The target was the probable septum site-determining protein MinC from Pseudothermotoga lettingae.

Target sequence: MTIDLIDFKMTKEGLVLVIKDYDNLEDVVNQLTSKISQMSGFFAAGDKIMLMIENNEKHSHDMPRIISILKKMGIEVSQILMGVTAKEGINVRGRMKMVEEGETKSGTKVVKKNLRSGQALVHSGDVIVIGNVHSGAEIMAGGSIVVFGNVKGILRAGLNESDSIVAALSMEPSLIQISEYILREAGSYDEPVVVHVKQNKIVIESAKDVKFQ

Starting minibinder: MNEKELKEKIKELAEELFGEKVDFVMSSLPVSEGKKIYKIRTKTKKGDYLVAVIDEDGEILELESKMKDEKEAEKIAEKLAEELKKLLKKLK

Folding the sequences together gives this model.
């Protein structure tokens, strides 16, 4: 028996794609492909939707892949919603607007701006930010994240490539993730640091001292 | 009446309202509770276009247009929505 994982809800603010709590991303991809192909002509290049993934924190590592797959189908995600569904709509508890700025060159996305509260930067490869990542902002990258600036927000790296790092000029992050490893309450660092995984845990080291062995 | 006939009737009305033949696409998307929304895309030879998203009750949920007179675009969309509502009742 196949559980229906994909639902569309029309809200006052626009169309929301709801992905229900799932065990296997492949099931989501198959159902998206099937449902989108049945809707020939409804979505055109540049059309935007809002995205909600039930049990979002469990599935956060899949976010870059989901965004990429939707984009290949001609669907742009403008916002990520956190909340619960109801009969007539969605009870939104949180919202992140997608950062549209930046250029992708050879798989690396370069954003030359500060990321502010309520913004999410999502990319399937490496991310470079020239600017600060404020409290309430979030980066979800398939590869490494390098911030030429101060980090106070959430950084999730290595979502596709487990051998990834995070680097910043200074940081007091809300959360750092690399691959499956998550560090909350990382502390404050007023000098350039590199964050990587050693012996199955996240390690934050001064850039001048770090050794990749 | 079937879906092909529905589309043809709405296309005929669109061409009447624009006063010329149009490139016409109408598609639907199932949404929660078994309901559907419909997207009508029209484009004239001159490059005027109208894209409307309409529910089964004839409510216009979204409207995007490139026309000299935006009030005319709204009137066209309203007439398309009303006709869609009427035709959908015949399918039920």
């Amino acid at each position: 028996m196949t559980i229906d994982l994909i639902d569309f809800k029309m809200t006052k603010e626009g169309l929301v794609l709801v992905i229900k709590d799932y065990d296997n991303l492949e099931d989501v991809v198959n159902q998206l492909t099937s449902k989108i192909s049945q809707m020939s002509g409804f979505f055109a290049a540049g059309d935007k939707i809002m995205l909600m993934i039930e049990n979002n924190e469990k599935h956060s590592h899949d976010m870059p892949r989901i965004i990429s797959i939707l984009k290949k189908m001609g669907i742009e995600v403008s916002q990520i919603l956190m909340g619960v569904t109801a009969k007539e709509g969605i009870n939104v508890r949180g919202r992140m607007k997608m950062v549209e700025e930046g250029e992708t060159k050879s798989g690396t996305k370069v954003v030359k701006k500060n990321l502010r509260s309520g913004q999410a930067l999502v990319h399937s490869g490496d991310v470079i930010v020239i600017g600060n990542v404020h409290s309430g902002a979030e980066i979800m990258a398939g590869g490494s994240i390098v911030v030429f600036g101060n980090v106070k927000g959430i950084l999730r790296a290595g979502l596709n490539e487990s051998d990834s790092i995070v680097a910043a000029l200074s940081m007091e992050p809300s959360l750092i993730q690399i691959s499956e490893y998550i560090l909350r309450e990382a502390g404050s660092y007023d000098e350039p640091v590199v964050v990587h995984v050693k012996q199955n845990k996240i390690v934050i080291e001064s850039a001048k001292d770090v050794k990749f062995q | 009446m079937n879906e092909k006939e529905l589309k043809e009737k709405i296309k005929e009305l669109a061409e009447e309202l624009f006063g010329e033949k149009v490139d016409f696409v109408m598609s639907s998307l199932p949404v929660s509770e078994g309901k559907k929304i419909y997207k009508i895309r029209t484009k004239t030879k001159k490059g005027d276009y109208l894209v409307a998203v309409i529910d089964e009750d004839g409510e216009i949920l979204e409207l995007e247009s490139k026309m000299k007179d935006e009030k005319e675009a709204e009137k066209i969309a309203e007439k398309l929505a009303e006709e869609l509502k009427k035709l959908l009742k015949k399918l039920k």

All structures were modeled rather than measured, so every effect on binding is a prediction.

## Round 1

The swaps were L29→M, E33→T and R41→W. Binder L29 lay against target F8, L15, M39, F42 and F43, and E33 grazed target K87. Binder R41 hydrogen-bonded to the target backbone at G41 and F42 and formed a salt bridge with D47. Predicted affinity fell below that of the starting design, which remained the reference. No reliable binding mode emerged, possibly because tryptophan cannot replace arginine's charge.

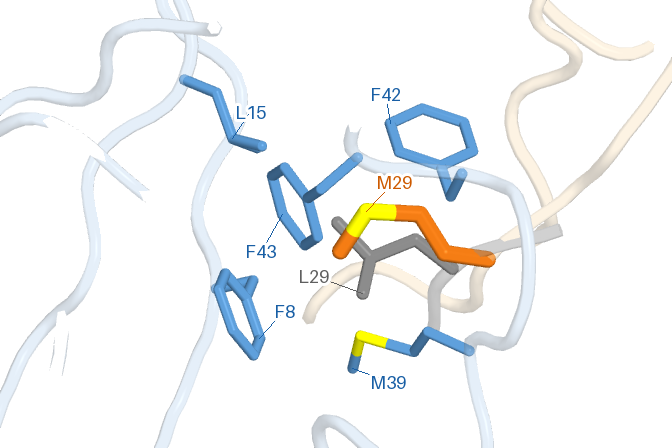
L29→M beside target F8, L15, M39, F42 and F43, with the old side chain gray, the new one orange and target residues blue. Dashes in these pictures mark polar contacts in a single prediction; the text counts only contacts that most of the models share.

## Round 2

I37→F and L61→F altered residues touching target F42 and M10, respectively, while R41→N replaced a partner of target D47. Engagement was predicted to be impaired. The binder could not be placed with confidence; the larger rings may have crowded the interface, and asparagine is short and uncharged.

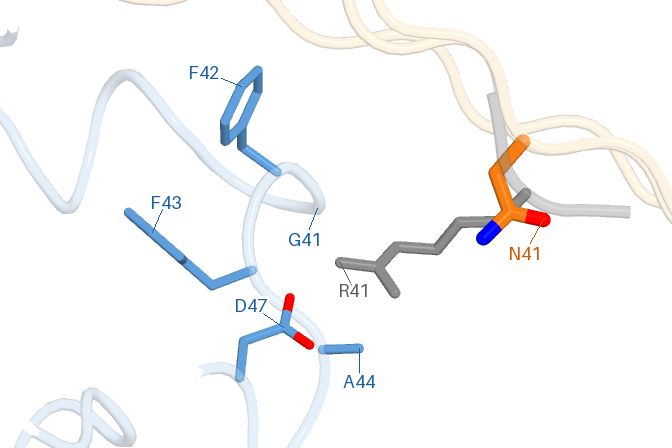
R41→N near target G41, F42 and D47.

## Round 3

M26→F, S27→G and S28→A changed the first strand. Binder M26 had no steady contact, S27 hydrogen-bonded to the backbone of target G41 and F42, and S28 brushed target M39 and F42. The computed effect on binding was favorable, and this design became the reference.

The new residues touched the target only lightly. Binder V25 gained packing against target G41, while binder K39 lost its hydrogen bond to the F42 backbone. Glycine may have let the strand sit closer, although no swap was tested alone.

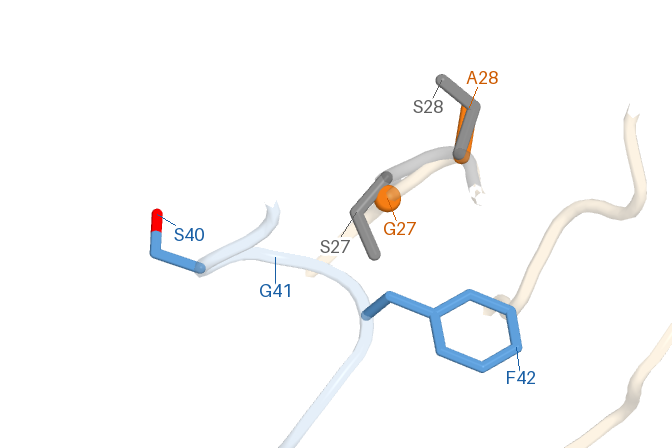
S27→G and S28→A beside target S40, G41 and F42.

## Round 4

G27→V, L29→I and R41→A were examined next. Binder G27 skimmed target G41 and F42, L29 occupied the hydrophobic patch around target F8, and R41 contacted target F42, A44 and D47. Modeled binding was greatly diminished. The placement was uncertain, perhaps because β-branched side chains fitted poorly and alanine removed a salt bridge.

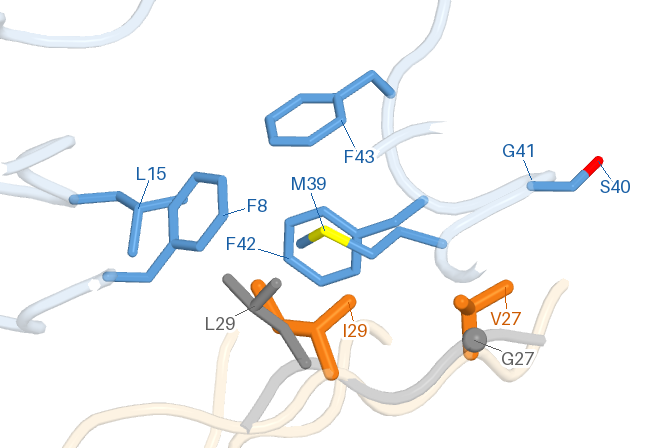
L29→I and G27→V with target F8, L15 and M39 through F43.

## Round 5

G27→T, P30→F and E62→V replaced residues lying by target G41, M39 and M10, respectively. Calculations indicated that the set strongly disfavored complex formation. No dependable contacts could be assigned, but threonine, like valine, may have been too large for position 27.

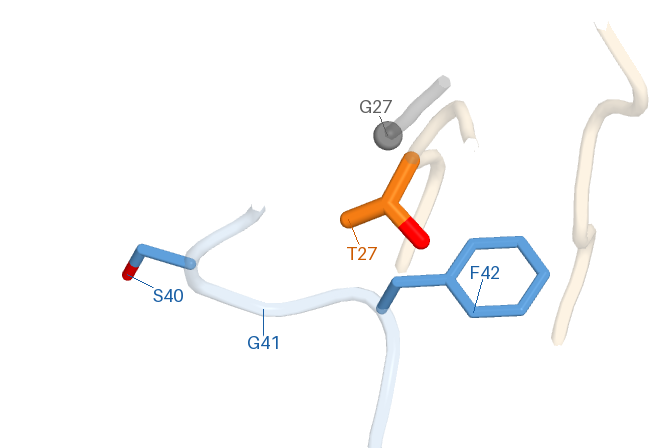
G27→T beside target S40, G41 and F42.

## Round 6

The swaps were K39→R, E82→K and K90→F. Binder K39 rested on target F42 and paired with D47, while the other two, in the second helix, made no steady contact. Predicted affinity improved, and all three entered the reference.

R39 kept both interactions and added a hydrogen bond to the F42 backbone, while binder R41 lost contact with target A44. Arginine's broad guanidinium group plausibly served carbonyl and carboxylate together, although the helix swaps may also have contributed.

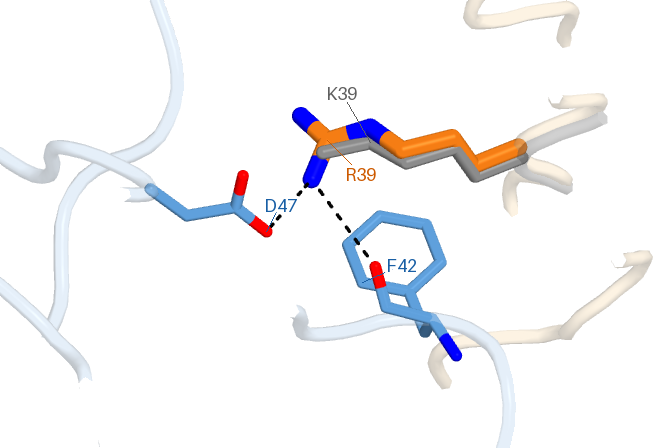
K39→R with target F42 and D47.

## Round 7

L29→V shortened the residue in the hydrophobic patch, R39→K changed a partner of target F42 and D47, and D69→E altered a loop residue without steady contact. Engagement was predicted to be severely impaired. V29 no longer reached target L15 or F43, and K39 lacked the hydrogen bond to the F42 backbone, though binder R41 regained target A44. The losses may have contributed, but neither was isolated as the cause.

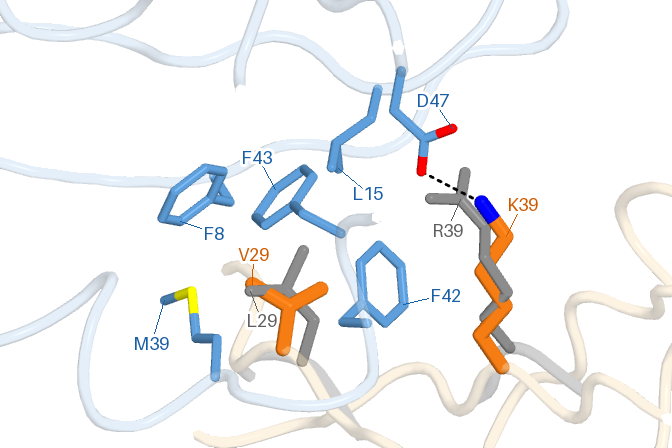
L29→V and R39→K with target F8, L15, F42, F43 and D47.

## Round 8

A28→I, P30→Y and V31→Y enlarged three first-strand residues. A28 had grazed target M39 and F42, P30 had rested on M39, and V31 on F8. The computed effect on binding was highly unfavorable. No credible complex formed, suggesting that the strand could not accommodate so much bulk.

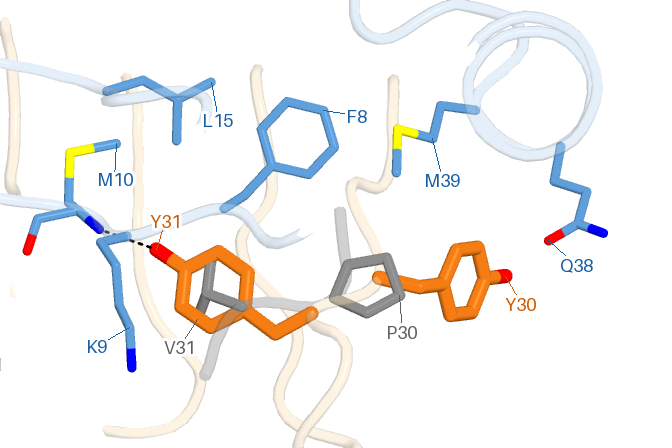
V31→Y and P30→Y near target F8, M10 and M39.

## Round 9

This round examined L29→A, E33→G and R39→A, trimming side chains that met the target's hydrophobic patch, K87 (lightly), and F42 and D47, respectively. Modeled binding was diminished. Both alanines touched only target F42, and G33 had no steady partner. Binder V31 shifted from target F8 to M10, and binder S32 lost hydrogen bonds to target D7 and K9. The missing salt bridge and a looser strand may explain the decline.

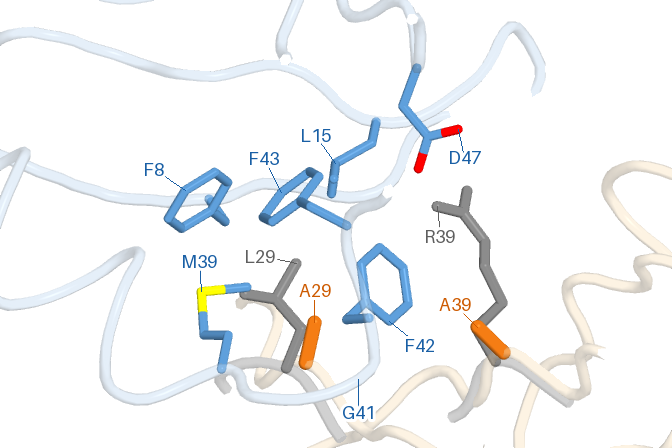
L29→A and R39→A with target F8, L15, F42 and D47.

## Round 10

A28→L and P30→V changed neighbors of target M39, and R41→T replaced an arginine bonded to target F42 and D47. Calculations indicated that complex formation was strongly disfavored. L28 and V30 kept similar contacts, but T41 had no steady ones, and binder V25 and L61 lost their packing on target G41 and M10. Removal of the arginine seemed the likeliest cause.

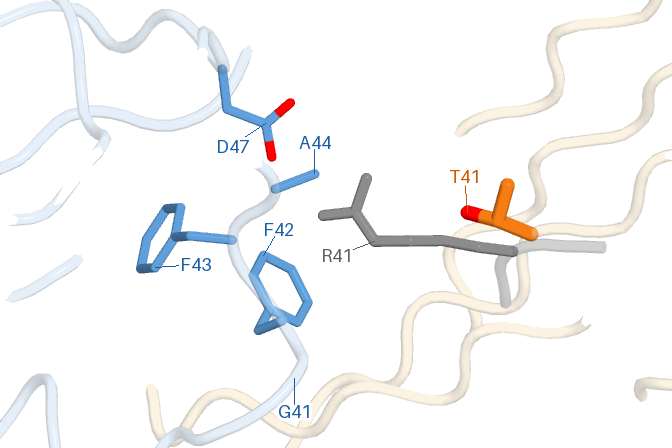
R41→T near target F42, A44 and D47.

## Round 11

The swaps were S32→W, R39→L and E62→I. Binder S32 hydrogen-bonded to target D7, F8 and K9, including a backbone-to-backbone bond with F8. R39 engaged target F42 and D47, and E62 touched target M10. Predicted affinity dropped sharply. The resulting pose was unreliable; tryptophan probably could not mimic serine's compact hydroxyl, and leucine cannot form a salt bridge.

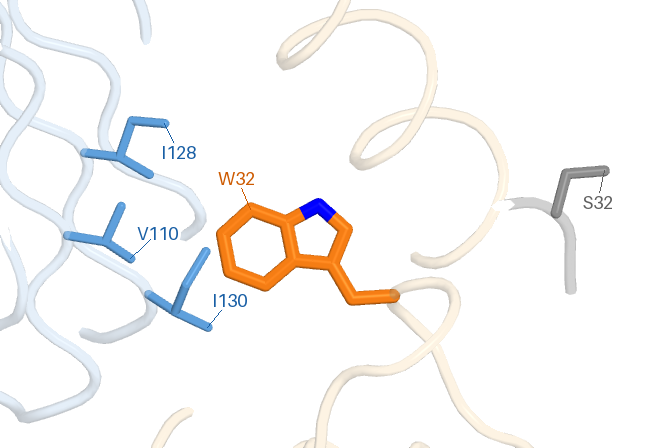
S32→W near target V110, I128 and I130, with the old binder overlaid on the new pose.

## Round 12

S32→Q, Y38→M and R41→M replaced, respectively, the serine bonded to target D7 through K9, a tyrosine grazing target F42, and a partner of target D47. Engagement was expected to be greatly impaired. The model settled on no clear arrangement, perhaps because polar contacts were disturbed at both ends of the site.

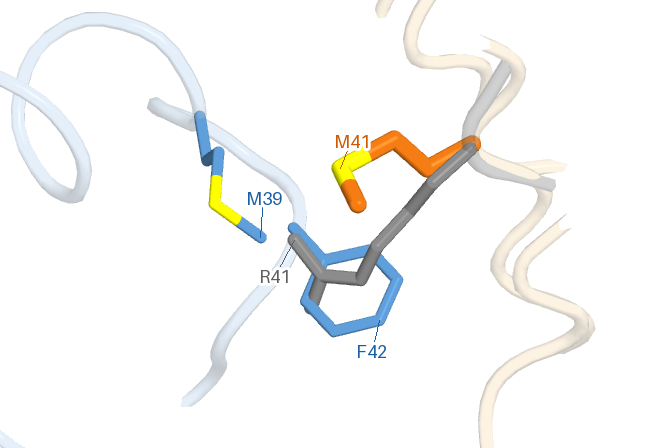
R41→M near target M39 and F42, with the old binder overlaid on the new pose.

## Round 13

F26→P, I37→T and L61→I were combined. Binder F26 brushed target S40 and G41, I37 lay against target M10 and F42, and L61 also met M10. The computed effect on binding was very unfavorable. New contacts were uncertain, but proline, lacking a backbone NH, may have disrupted the strand, while threonine offered less nonpolar surface.

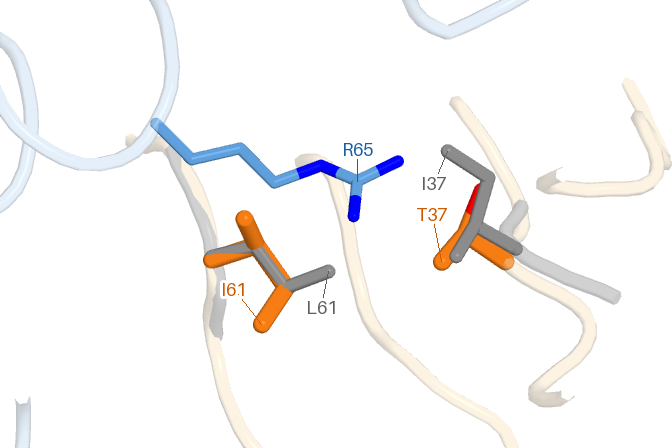
L61→I and I37→T with target R65, the old binder overlaid on the new pose.

## Round 14

P30→M, V31→Y and R41→Y were examined, at positions contacting target M39, F8, and F42 and D47, respectively. Modeled binding was much diminished. No trustworthy pose resulted, consistent with a lost charge pair at binder position 41 or crowding at 31.

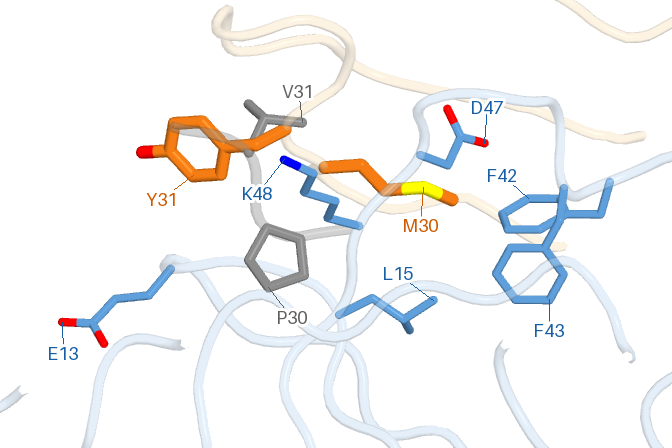
P30→M and V31→Y near target L15, F42, F43 and D47, with the old binder overlaid on the new pose.

## Round 15

G27→T, I37→E and R39→L changed three residues around target F42, of which R39 also paired with D47. Calculations indicated that they heavily disfavored complex formation. The binder's position was poorly defined. Adding a carboxylate by nonpolar target residues while removing a positive charge was plausibly costly.

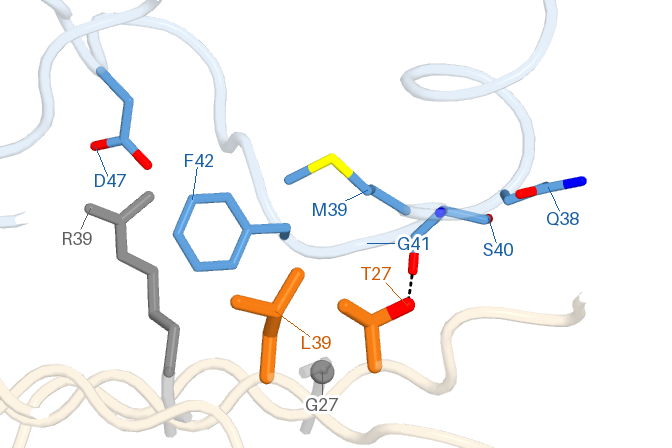
G27→T and R39→L with target G41, F42 and D47.

## Round 16

The swaps were G27→M, R39→V and L61→V. Binder G27 skimmed target S40 through F42, R39 engaged F42 and D47, and L61 touched M10. Predicted affinity fell steeply. No convincing complex emerged, again possibly reflecting bulk at position 27 and a missing salt bridge.

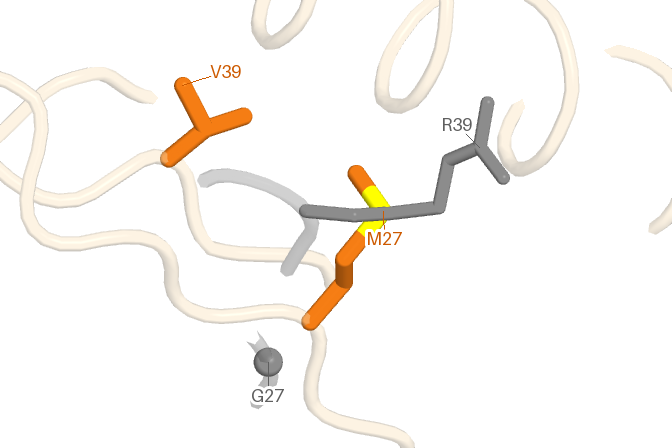
R39→V and G27→M, with the old binder overlaid on the new pose and no target residue near enough to draw.

## Round 17

V25→S, L29→A and R39→K altered residues contacting target G41, the hydrophobic patch, and F42 and D47, respectively. Engagement was predicted to be roughly preserved, and the reference stayed unchanged.

S25 only grazed target G41, A29 reached only F42, and K39 kept the salt bridge without the backbone hydrogen bond. Binder S32 lost its bond to target D7, but R41 gained contacts with target G41 and A44, perhaps compensating. The contacts did not explain why this design fared so much better than that of round 7.

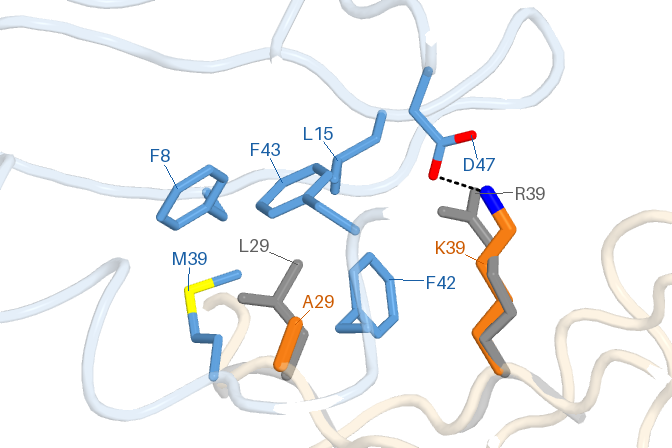
L29→A and R39→K with target F8, L15, F42, F43 and D47.

## Round 18

N2→T and D57→K changed loop residues without steady target contact, and V25→S replaced the valine resting on target G41. The computed effect on binding was slightly favorable, and this design became the reference. S25 touched G41 lightly, the loop residues remained unengaged, and binder R41 regained target A44. These small shifts offered no clear explanation.

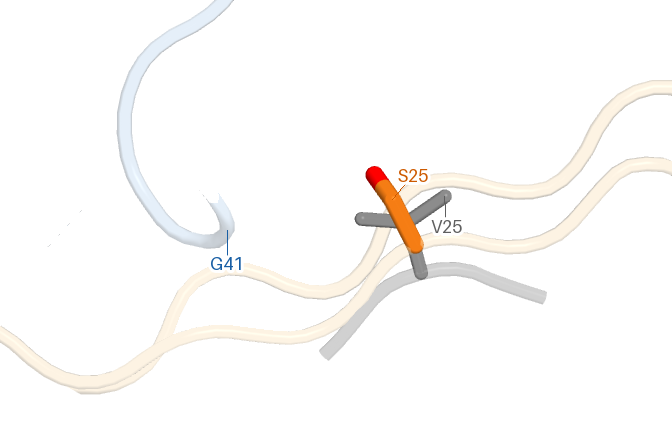
V25→S beside target G41.

## Final design and target preferences

The best design came from round 18: MTEKELKEKIKELAEELFGEKVDFSFGALPVSEGKKIYRIRTKTKKGDYLVAVIDEKGEILELESKMKDEKEAEKIAEKLAKELKKLLKFLK

It carried N2→T, V25→S, M26→F, S27→G, S28→A, K39→R, D57→K, E82→K and K90→F. Its predicted binding was far better than that of the starting design, with moderate confidence in the interface.

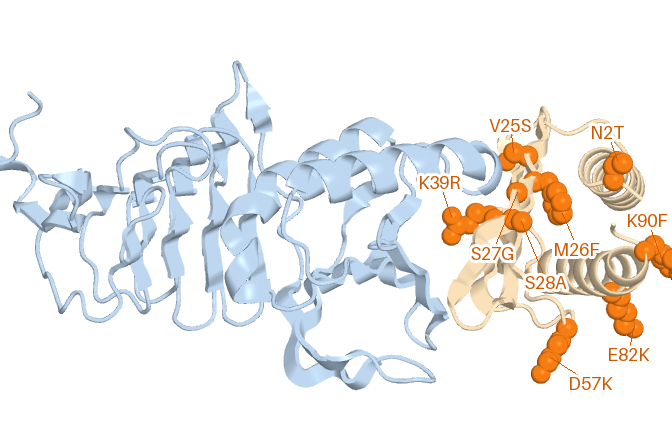
The final complex, with the target pale blue, the binder pale orange and side chains differing from the start as orange spheres.

The predictions favored a first strand lying close against MinC. Binder G27 made a backbone hydrogen bond with target G41, and the small, polar S32 bonded to target D7, F8 and K9. Between them, L29, P30 and V31 covered the hydrophobic patch. Leucine reached more of it than valine or alanine, although alanine was tolerated in one combination. Binder I37, L61 and E62 added packing around target M10.

The predictions also favored positive side chains at binder positions 39 and 41, preferably arginines, which reached both target D47 and the F42 backbone. Every design lacking either charge fared worse. Other changes to avoid were bulk at 27, 28 and 30 through 32, proline at 26, and polar or aromatic residues at 37. Because swaps always came in groups, these preferences are inferences rather than isolated effects.